# Mutations in a nanobody directed at a Roseobacter LprI-like protein

The target is the lysozyme inhibitor LprI-like N-terminal domain-containing protein from Roseobacter.

Target sequence: MDDRARLSSRIGAYCALILALCSPTSAQDLDCEDPVTQVEMTGCAGLAAEAADADLNAVWKDAIAVARARDATDQSTAPASEDILRGAQRSWIAFRDQACSAEATIARGGTMANQLFLTCLERLTLRRTEDLRLFAMTN

Starting nanobody (both chains are numbered sequentially): DVQLVESGGGLVQPGGSLRLSCAASESIASLPMMAWYRQGPGEQRELVAVITFIENADYADSVKGRFTISRDNAKNMVYLLMSNLRPEDTAVYYCNRNPYAPWGQGTQVTVSS

In silico complex, binder last:
């Protein structure tokens, strides 16, 4: 197992002693352990927001499956649990986008506005993921 | 995964302009960020510009004022308008949503007199 060092990189973060000669992370297109420029900080916030979105989408599949199972045993004429959940998710997406746009106005005219927007997206998405995880619990 | 095809590169004189295009195979409208990277000869790939899905952009200091990133969510396109090009802008240019997603082939930009 081999690793490579970067010429323009700082001494990278080193892994646990288990690998003793853990090399620095090799090709670092974006160094999120120590971003130093605004574009790097924004890029790292975007990466985190995308990871949070991926987690949300995975939990969403579970939540939809639970809603469908409830609908399969529901003999009422009430609106389907899946339809209600989808409506809630659409409203949550609209809220997230507007709330994070509003939060970013704190840095309007400055260099941090995009970073604040993306950090807000991550934060709200993590919260929604936890709420959907609780929804998917059928106890 | 989203497939990405970069195009619009070429040979240009110092001071010239180019417009790079990035075509995505799937919707990019909900992706929090899209970015352009470049890799010069013997260099590591570096982040050049980012744009959020609300179309706010940030740039590396070396290109600020000369490059403009934009996106067209309806067409699943990301663009990089490069002006006042310099020899040090010579690189293969790539678009991506993040550095851990699959890369396209890139497009070569060569700035030479």
């Amino acid at each position: 197992m081999d690793d490579r060092a970067r010429l323009s990189s700082r001494i990278g973060a080193y892994c646990a002693l288990i690998l003793a000669l853990c090399s620095p992370t090799s090709a670092q297109d974006l160094d999120c352990e120590d971003p130093v420029t605004q574009v790097e900080m924004t890029g790292c916030a975007g990466l985190a927001a995308e990871a949070a979105d991926a987690d949300l989408n995975a939990v969403w599949k579970d939540a939809i499956a639970v809603a469908r199972a409830r609908d399969a045993t529901d003999q009422s004429t009430a609106p389907a649990s899946e339809d209600i959940l989808r409506g809630a998710q659409r409203s949550w997406i609209a809220f997230r986008d507007q709330a994070c746009s509003a939060e970013a106005t704190i840095a309007r005219g400055g260099t941090m506005a995009n970073q604040l927007f993306l950090t807000c997206l991550e934060r709200l998405t993590l919260r929604r993921t936890e709420d959907l995880r609780l929804f998917a619990m059928t106890n | 995964d989203v497939q990405l095809v970069e195009s619009g590169g070429g040979l240009v004189q110092p001071g010239g302009s180019l417009r790079l295009s990035c075509a995505a195979s799937e919707s990019i409208a909900s992706l929090p960020m899209m970015a352009w990277y470049r890799q010069g000869p013997g260099e590591q790939r570096e982040l050049v510009a980012v744009i959020t899905f609300i179309e706010n952009a940030d740039y590396a200091d070396s290109v600020k004022g000369r490059f403009t990133i934009s996106r067209d969510n309806a067409k699943n396109m990301v663009y990089l308008l490069m002006s006042n090009l310099r020899p040090e802008d010579t690189a293969v240019y790539y678009c991506n949503r993040n550095p851990y997603a699959p890369w396209g082939q890139g497009t070569q930009v060569t700035v030479s007199s």

All structures and changes in binding described here are computed predictions rather than measurements.

## Step 1: F53S

F53S, in CDR2, raises predicted affinity. The binder's Phe53 lies against target Asp97, Phe117 and Leu121, whereas serine hydrogen bonds to Asp97. Binder Asn56 lets go of target Asn114, but CDR1 gains ground: Ser30 reaches target Ile93 and Arg96, and Pro32 meets Leu121. A small hydroxyl probably suits the carboxylate better than a ring and leaves room for CDR1. This variant becomes the running best.

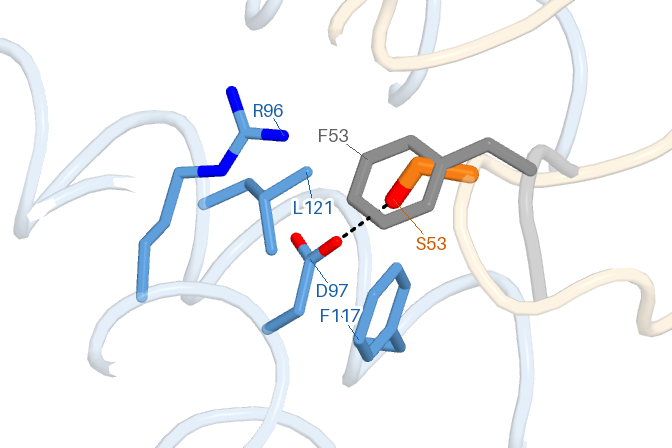
F53S near target Arg96, Asp97, Phe117 and Leu121, with the old side chain gray, the new one orange and target residues blue. Dashes in these pictures mark polar contacts in a single prediction; some don't hold up in repeat predictions, and the text doesn't count them.

## Step 2: A29S/Y100D

A29S/Y100D is predicted to be beneficial. Binder position 29, in CDR1, has no persistent contact before or after. In CDR3, Tyr100 rests on target Leu47, while aspartate finds no steady partner. Binder Pro99 takes up that leucine, and the binder's own Leu47 reaches target Leu30. Removing the ring may let these residues settle closer, although neither mutation is isolated. Both are carried forward.

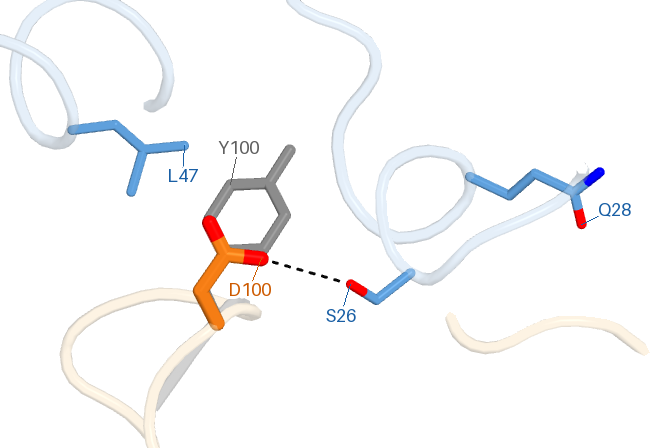
Y100D beside target Ser26, Gln28 and Leu47.

## Step 3: S53A/D58F

With S53A/D58F, predicted affinity falls sharply, and no reliable pose emerges. In CDR2, alanine cannot form Ser53's hydrogen bond to target Asp97, nor can phenylalanine replace Asp58's bonds to target Thr42 and Asn114. Either loss could be responsible. The running best is unchanged.

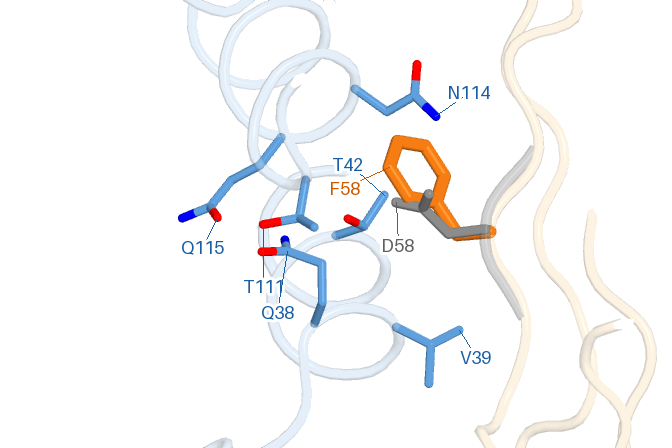
D58F laid onto the earlier pose, near target Val39, Thr42 and Asn114.

## Step 4: T52S/R97K

T52S/R97K is a poorer predicted binder and is discarded. In CDR2, Ser52 still touches target Phe117 and Leu118 and now hydrogen bonds to Asn114; in CDR3, Lys97 preserves the salt bridge to target Glu50. However, the CDR1 contacts gained in step 1 disappear. Even conservative replacements apparently alter how the loops sit.

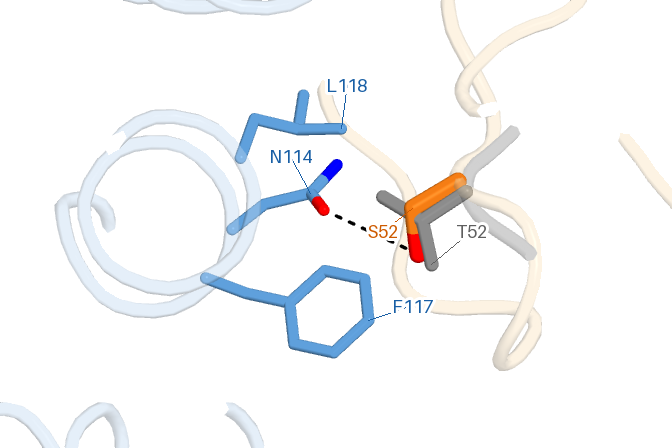
T52S among target Asn114, Phe117 and Leu118.

## Step 5: Y59D/N98Y

Y59D/N98Y brings a large predicted loss. Binder position 59, in CDR2, only grazes target Val39 in either form. In CDR3, Asn98 touches target Leu47 and hydrogen bonds to Glu50, whereas tyrosine merely leans on Glu50. The pose shifts, bringing binder Ile54 to target Ser101 and Ala113 and detaching binder Ser30. The ring's bulk may drive this, but Asp59 could contribute. Neither is kept.

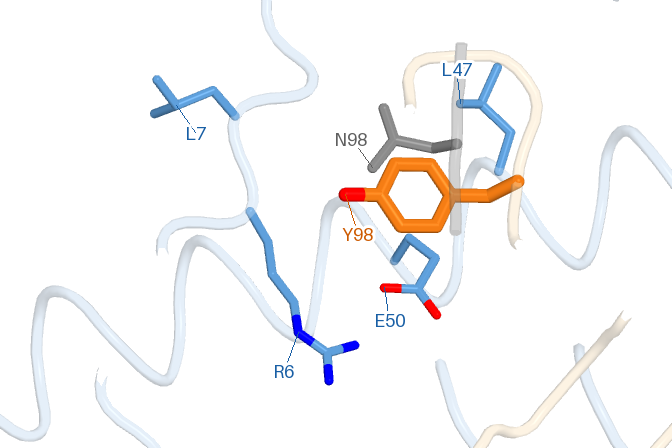
N98Y with target Arg6, Leu7, Leu47 and Glu50.

## Step 6: L31T/M33Q

The CDR1 pair L31T/M33Q is predicted to be neutral. Binder position 31 remains peripheral. Gln33 retains methionine's packing on target Gly46 and Leu118 and hydrogen bonds to the backbone of Gly43, while its own backbone bonds to Glu50. Binder Asn98 and Pro99 lose hold of target Leu47 and Asp29, respectively, perhaps offsetting the new bonds. The running best stands.

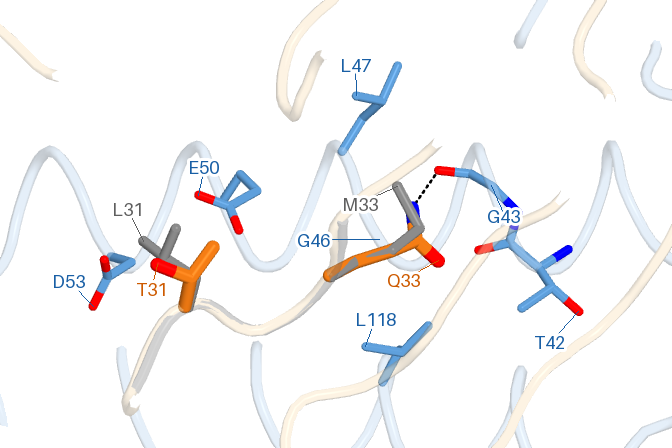
M33Q and L31T near target Gly43, Gly46, Glu50 and Leu118.

## Step 7: D58S

D58S is predicted to impair binding severely and is rejected. The binder's Asp58 hydrogen bonds to both Thr42 and Asn114 of the target and touches Val39. Serine holds only Asn114, and binder Val50 also parts from Thr42. The longer, branched carboxylate appears necessary to bridge the two helical sites.

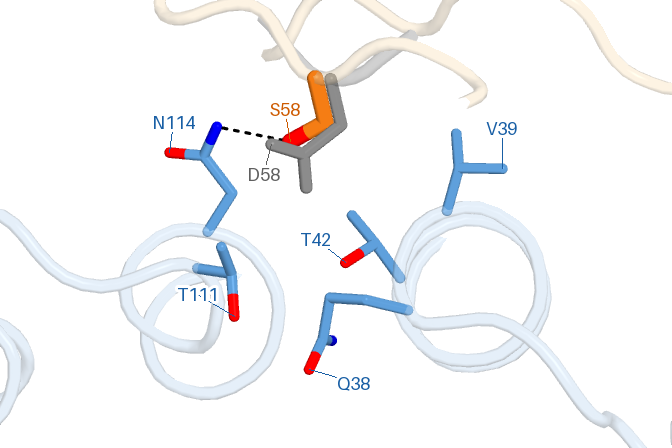
D58S near target Val39, Thr42 and Asn114.

## Step 8: P32S/I54A

P32S/I54A is a much poorer predicted binder, with no dependable pose. In the running best, Pro32 of CDR1 contacts target Ala49, Asp53 and Leu121, and Ile54 of CDR2 covers target Asp97 and Phe117. Both mutations remove nonpolar surface, and losing proline may also loosen CDR1. Their effects cannot be separated, and both are dropped.

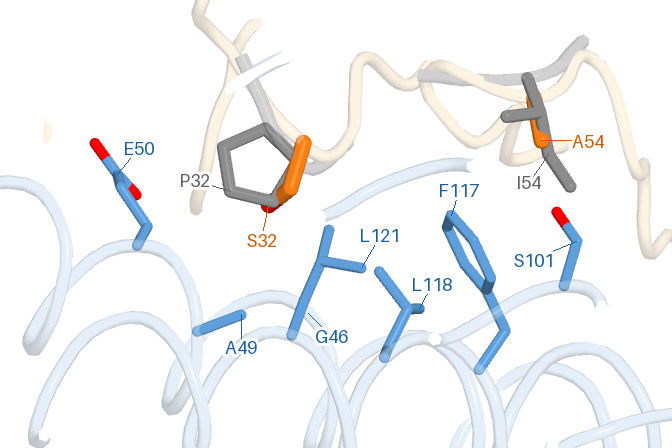
P32S and I54A laid onto the earlier pose, near target Ala49, Phe117 and Leu121.

## Step 9: T52D

Predicted affinity falls steeply with T52D, so threonine stays. Aspartate still meets target Phe117 and Leu118, placing a charge against hydrophobic side chains, which is probably costly. Target Asn114 gains contact with binder Asn56 but loses it with positions 52, 57 and 58, including the Asp58 hydrogen bond.

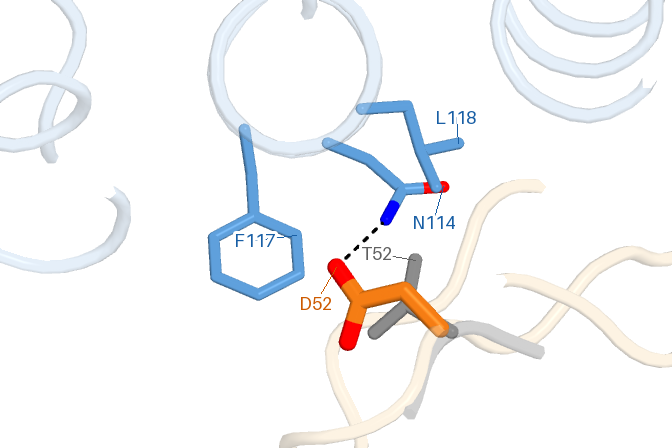
T52D among target Asn114, Phe117 and Leu118.

## Step 10: Y59D/D100I

Y59D/D100I is predicted to be strongly deleterious and is not retained. No trustworthy pose is obtained, and the old contacts explain little: binder Tyr59 only brushes target Val39, and Asp100 has no stable partner. Y59D also features in the large predicted loss of step 5, which casts suspicion on it without isolating it.

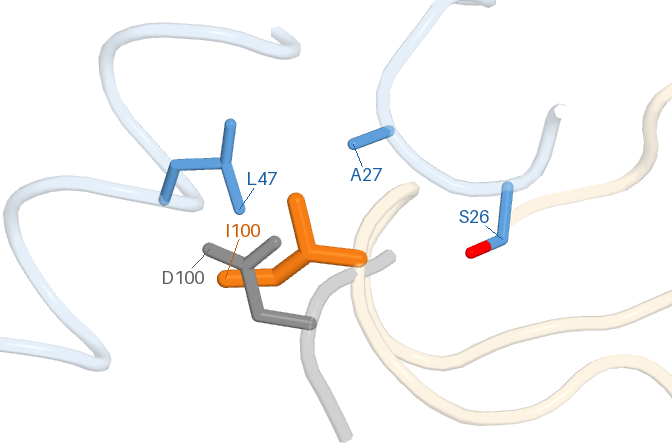
D100I beside target Ser26, Ala27 and Leu47.

## Step 11: S30Y/A57D

A large predicted loss follows S30Y/A57D. Binder Tyr30 keeps the contacts with target Ile93 and Arg96, and Asp57 keeps the backbone bond to target Asn114. The disruption is nearby, where binder Asp58 loses its packing on Thr42 and its bond to Asn114, and Thr52 leaves Asn114. Repulsion between the adjacent aspartates is one possible cause. Neither mutation is adopted.

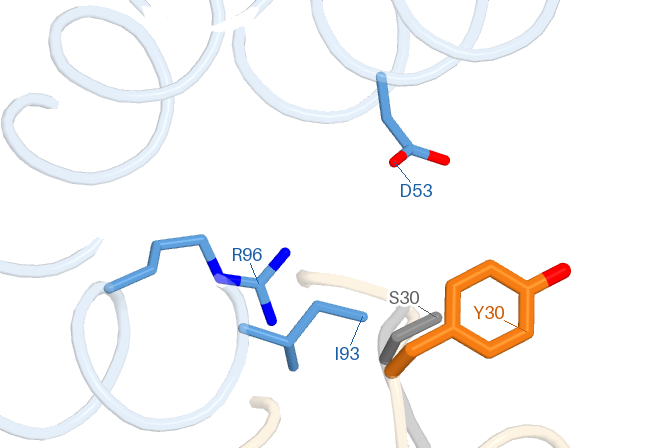
S30Y near target Asp53, Ile93 and Arg96.

## Step 12: Y59R/P99V

Y59R/P99V leaves predicted affinity essentially unchanged. Binder Arg59, like tyrosine, scarcely reaches target Val39. In CDR3, Val99 keeps target Leu47 but loses Asp29. Binder Met33 replaces Asn98 against that leucine, and Arg97 adds a salt bridge to target Asp53. These exchanges yield no net advantage, so the running best remains.

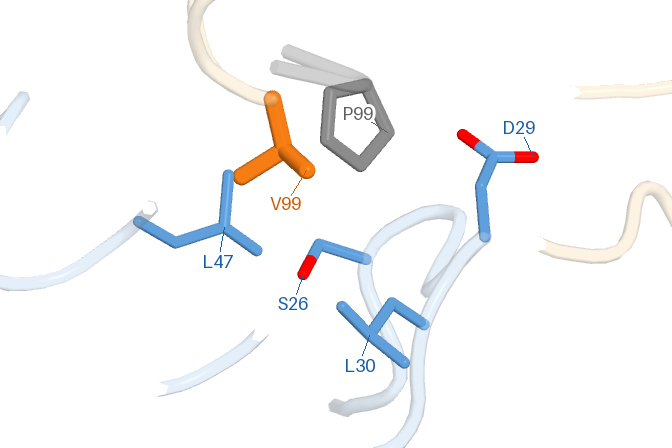
P99V beside target Asp29, Leu30 and Leu47.

## Step 13: S30D/R97N

S30D/R97N is predicted to impair binding greatly and gives no reliable pose. Asparagine cannot reproduce binder Arg97's salt bridge to target Glu50, and replacing Ser30, which lies by target Ile93 and Arg96, adds negative charge. Together they probably make the binder a poor match for this largely acidic face. Both are discarded.

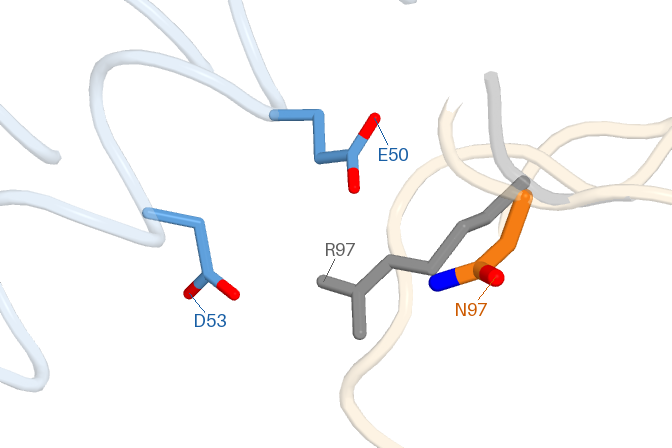
R97N laid onto the earlier pose, near target Glu50 and Asp53.

## Step 14: S53F/D100Y

S53F/D100Y lowers predicted affinity markedly and is rejected. The restored rings return to target Asp97 and Phe117 (binder Phe53) and target Leu47 (binder Tyr100). The hydrogen bond to Asp97 vanishes, as do binder Ser30's contacts and binder Leu47's contact with target Leu30. Because Ser29 is still present, it seems insufficient by itself to account for the earlier gains.

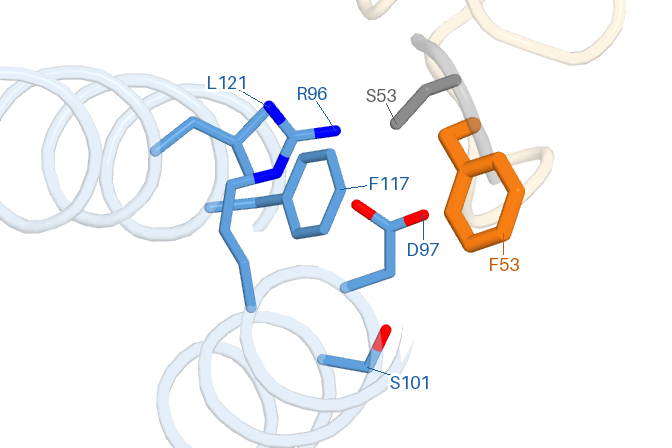
S53F near target Arg96, Asp97, Phe117 and Leu121.

## Step 15: M34L/P99V

M34L/P99V gives a predicted gain and becomes the running best. Binder position 34, in CDR1, makes no lasting target contact with either side chain. Val99 touches both Asp29 and Leu47 of the target, as proline does, and framework Trp103 adds a hydrogen bond to Asp29. As in step 12, binder Met33 replaces Asn98 at target Leu47 and Arg97 reaches Asp53, suggesting that valine causes these shifts. That step is neutral, however, so Leu34 may help indirectly, or Arg59 may have masked a benefit.

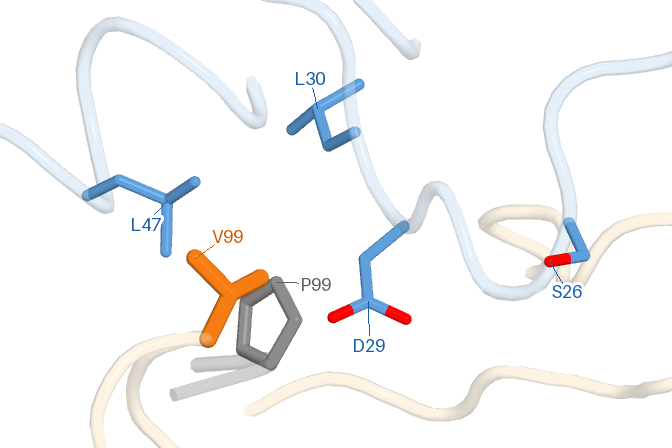
P99V with target Ser26, Asp29, Leu30 and Leu47.

## The resulting design

The best design carries A29S/M34L/F53S/P99V/Y100D. It is a far better predicted binder than the starting nanobody, with a confidently modelled interface.

Final sequence: DVQLVESGGGLVQPGGSLRLSCAASESISSLPMLAWYRQGPGEQRELVAVITSIENADYADSVKGRFTISRDNAKNMVYLLMSNLRPEDTAVYYCNRNVDAPWGQGTQVTVSS

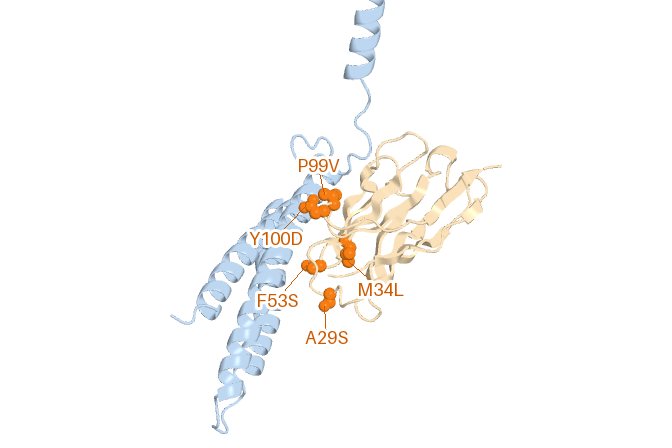
The final complex, with the target pale blue, the binder pale orange and the side chains that differ from the start as orange spheres.

## What the predictions favor

In CDR2, the predictions favor serine at binder position 53, hydrogen bonding to target Asp97, and aspartate at 58, bridging target Thr42 and Asn114. Uncharged Thr52 and nonpolar Ile54 cover the hydrophobic patch around target Phe117. Phenylalanine at 53, serine at 58 and aspartate at 52 are each disfavored.

The remaining preferences rest on paired mutations and modelled contacts, and are less certain. Binder Ser30, Pro32 and Met33 fit CDR1 against the target's helices, with glutamine apparently tolerated at 33. Arg97 supplies positive charge for target Glu50 and Asp53, compact Val99 meets target Leu47, and framework Arg45 and Trp103 hold target Asp29. The predictions argue against aspartate at binder positions 30, 57 and 59, against trimming Pro32 and Ile54 together, and against tyrosine at 98 or large hydrophobic side chains at 100.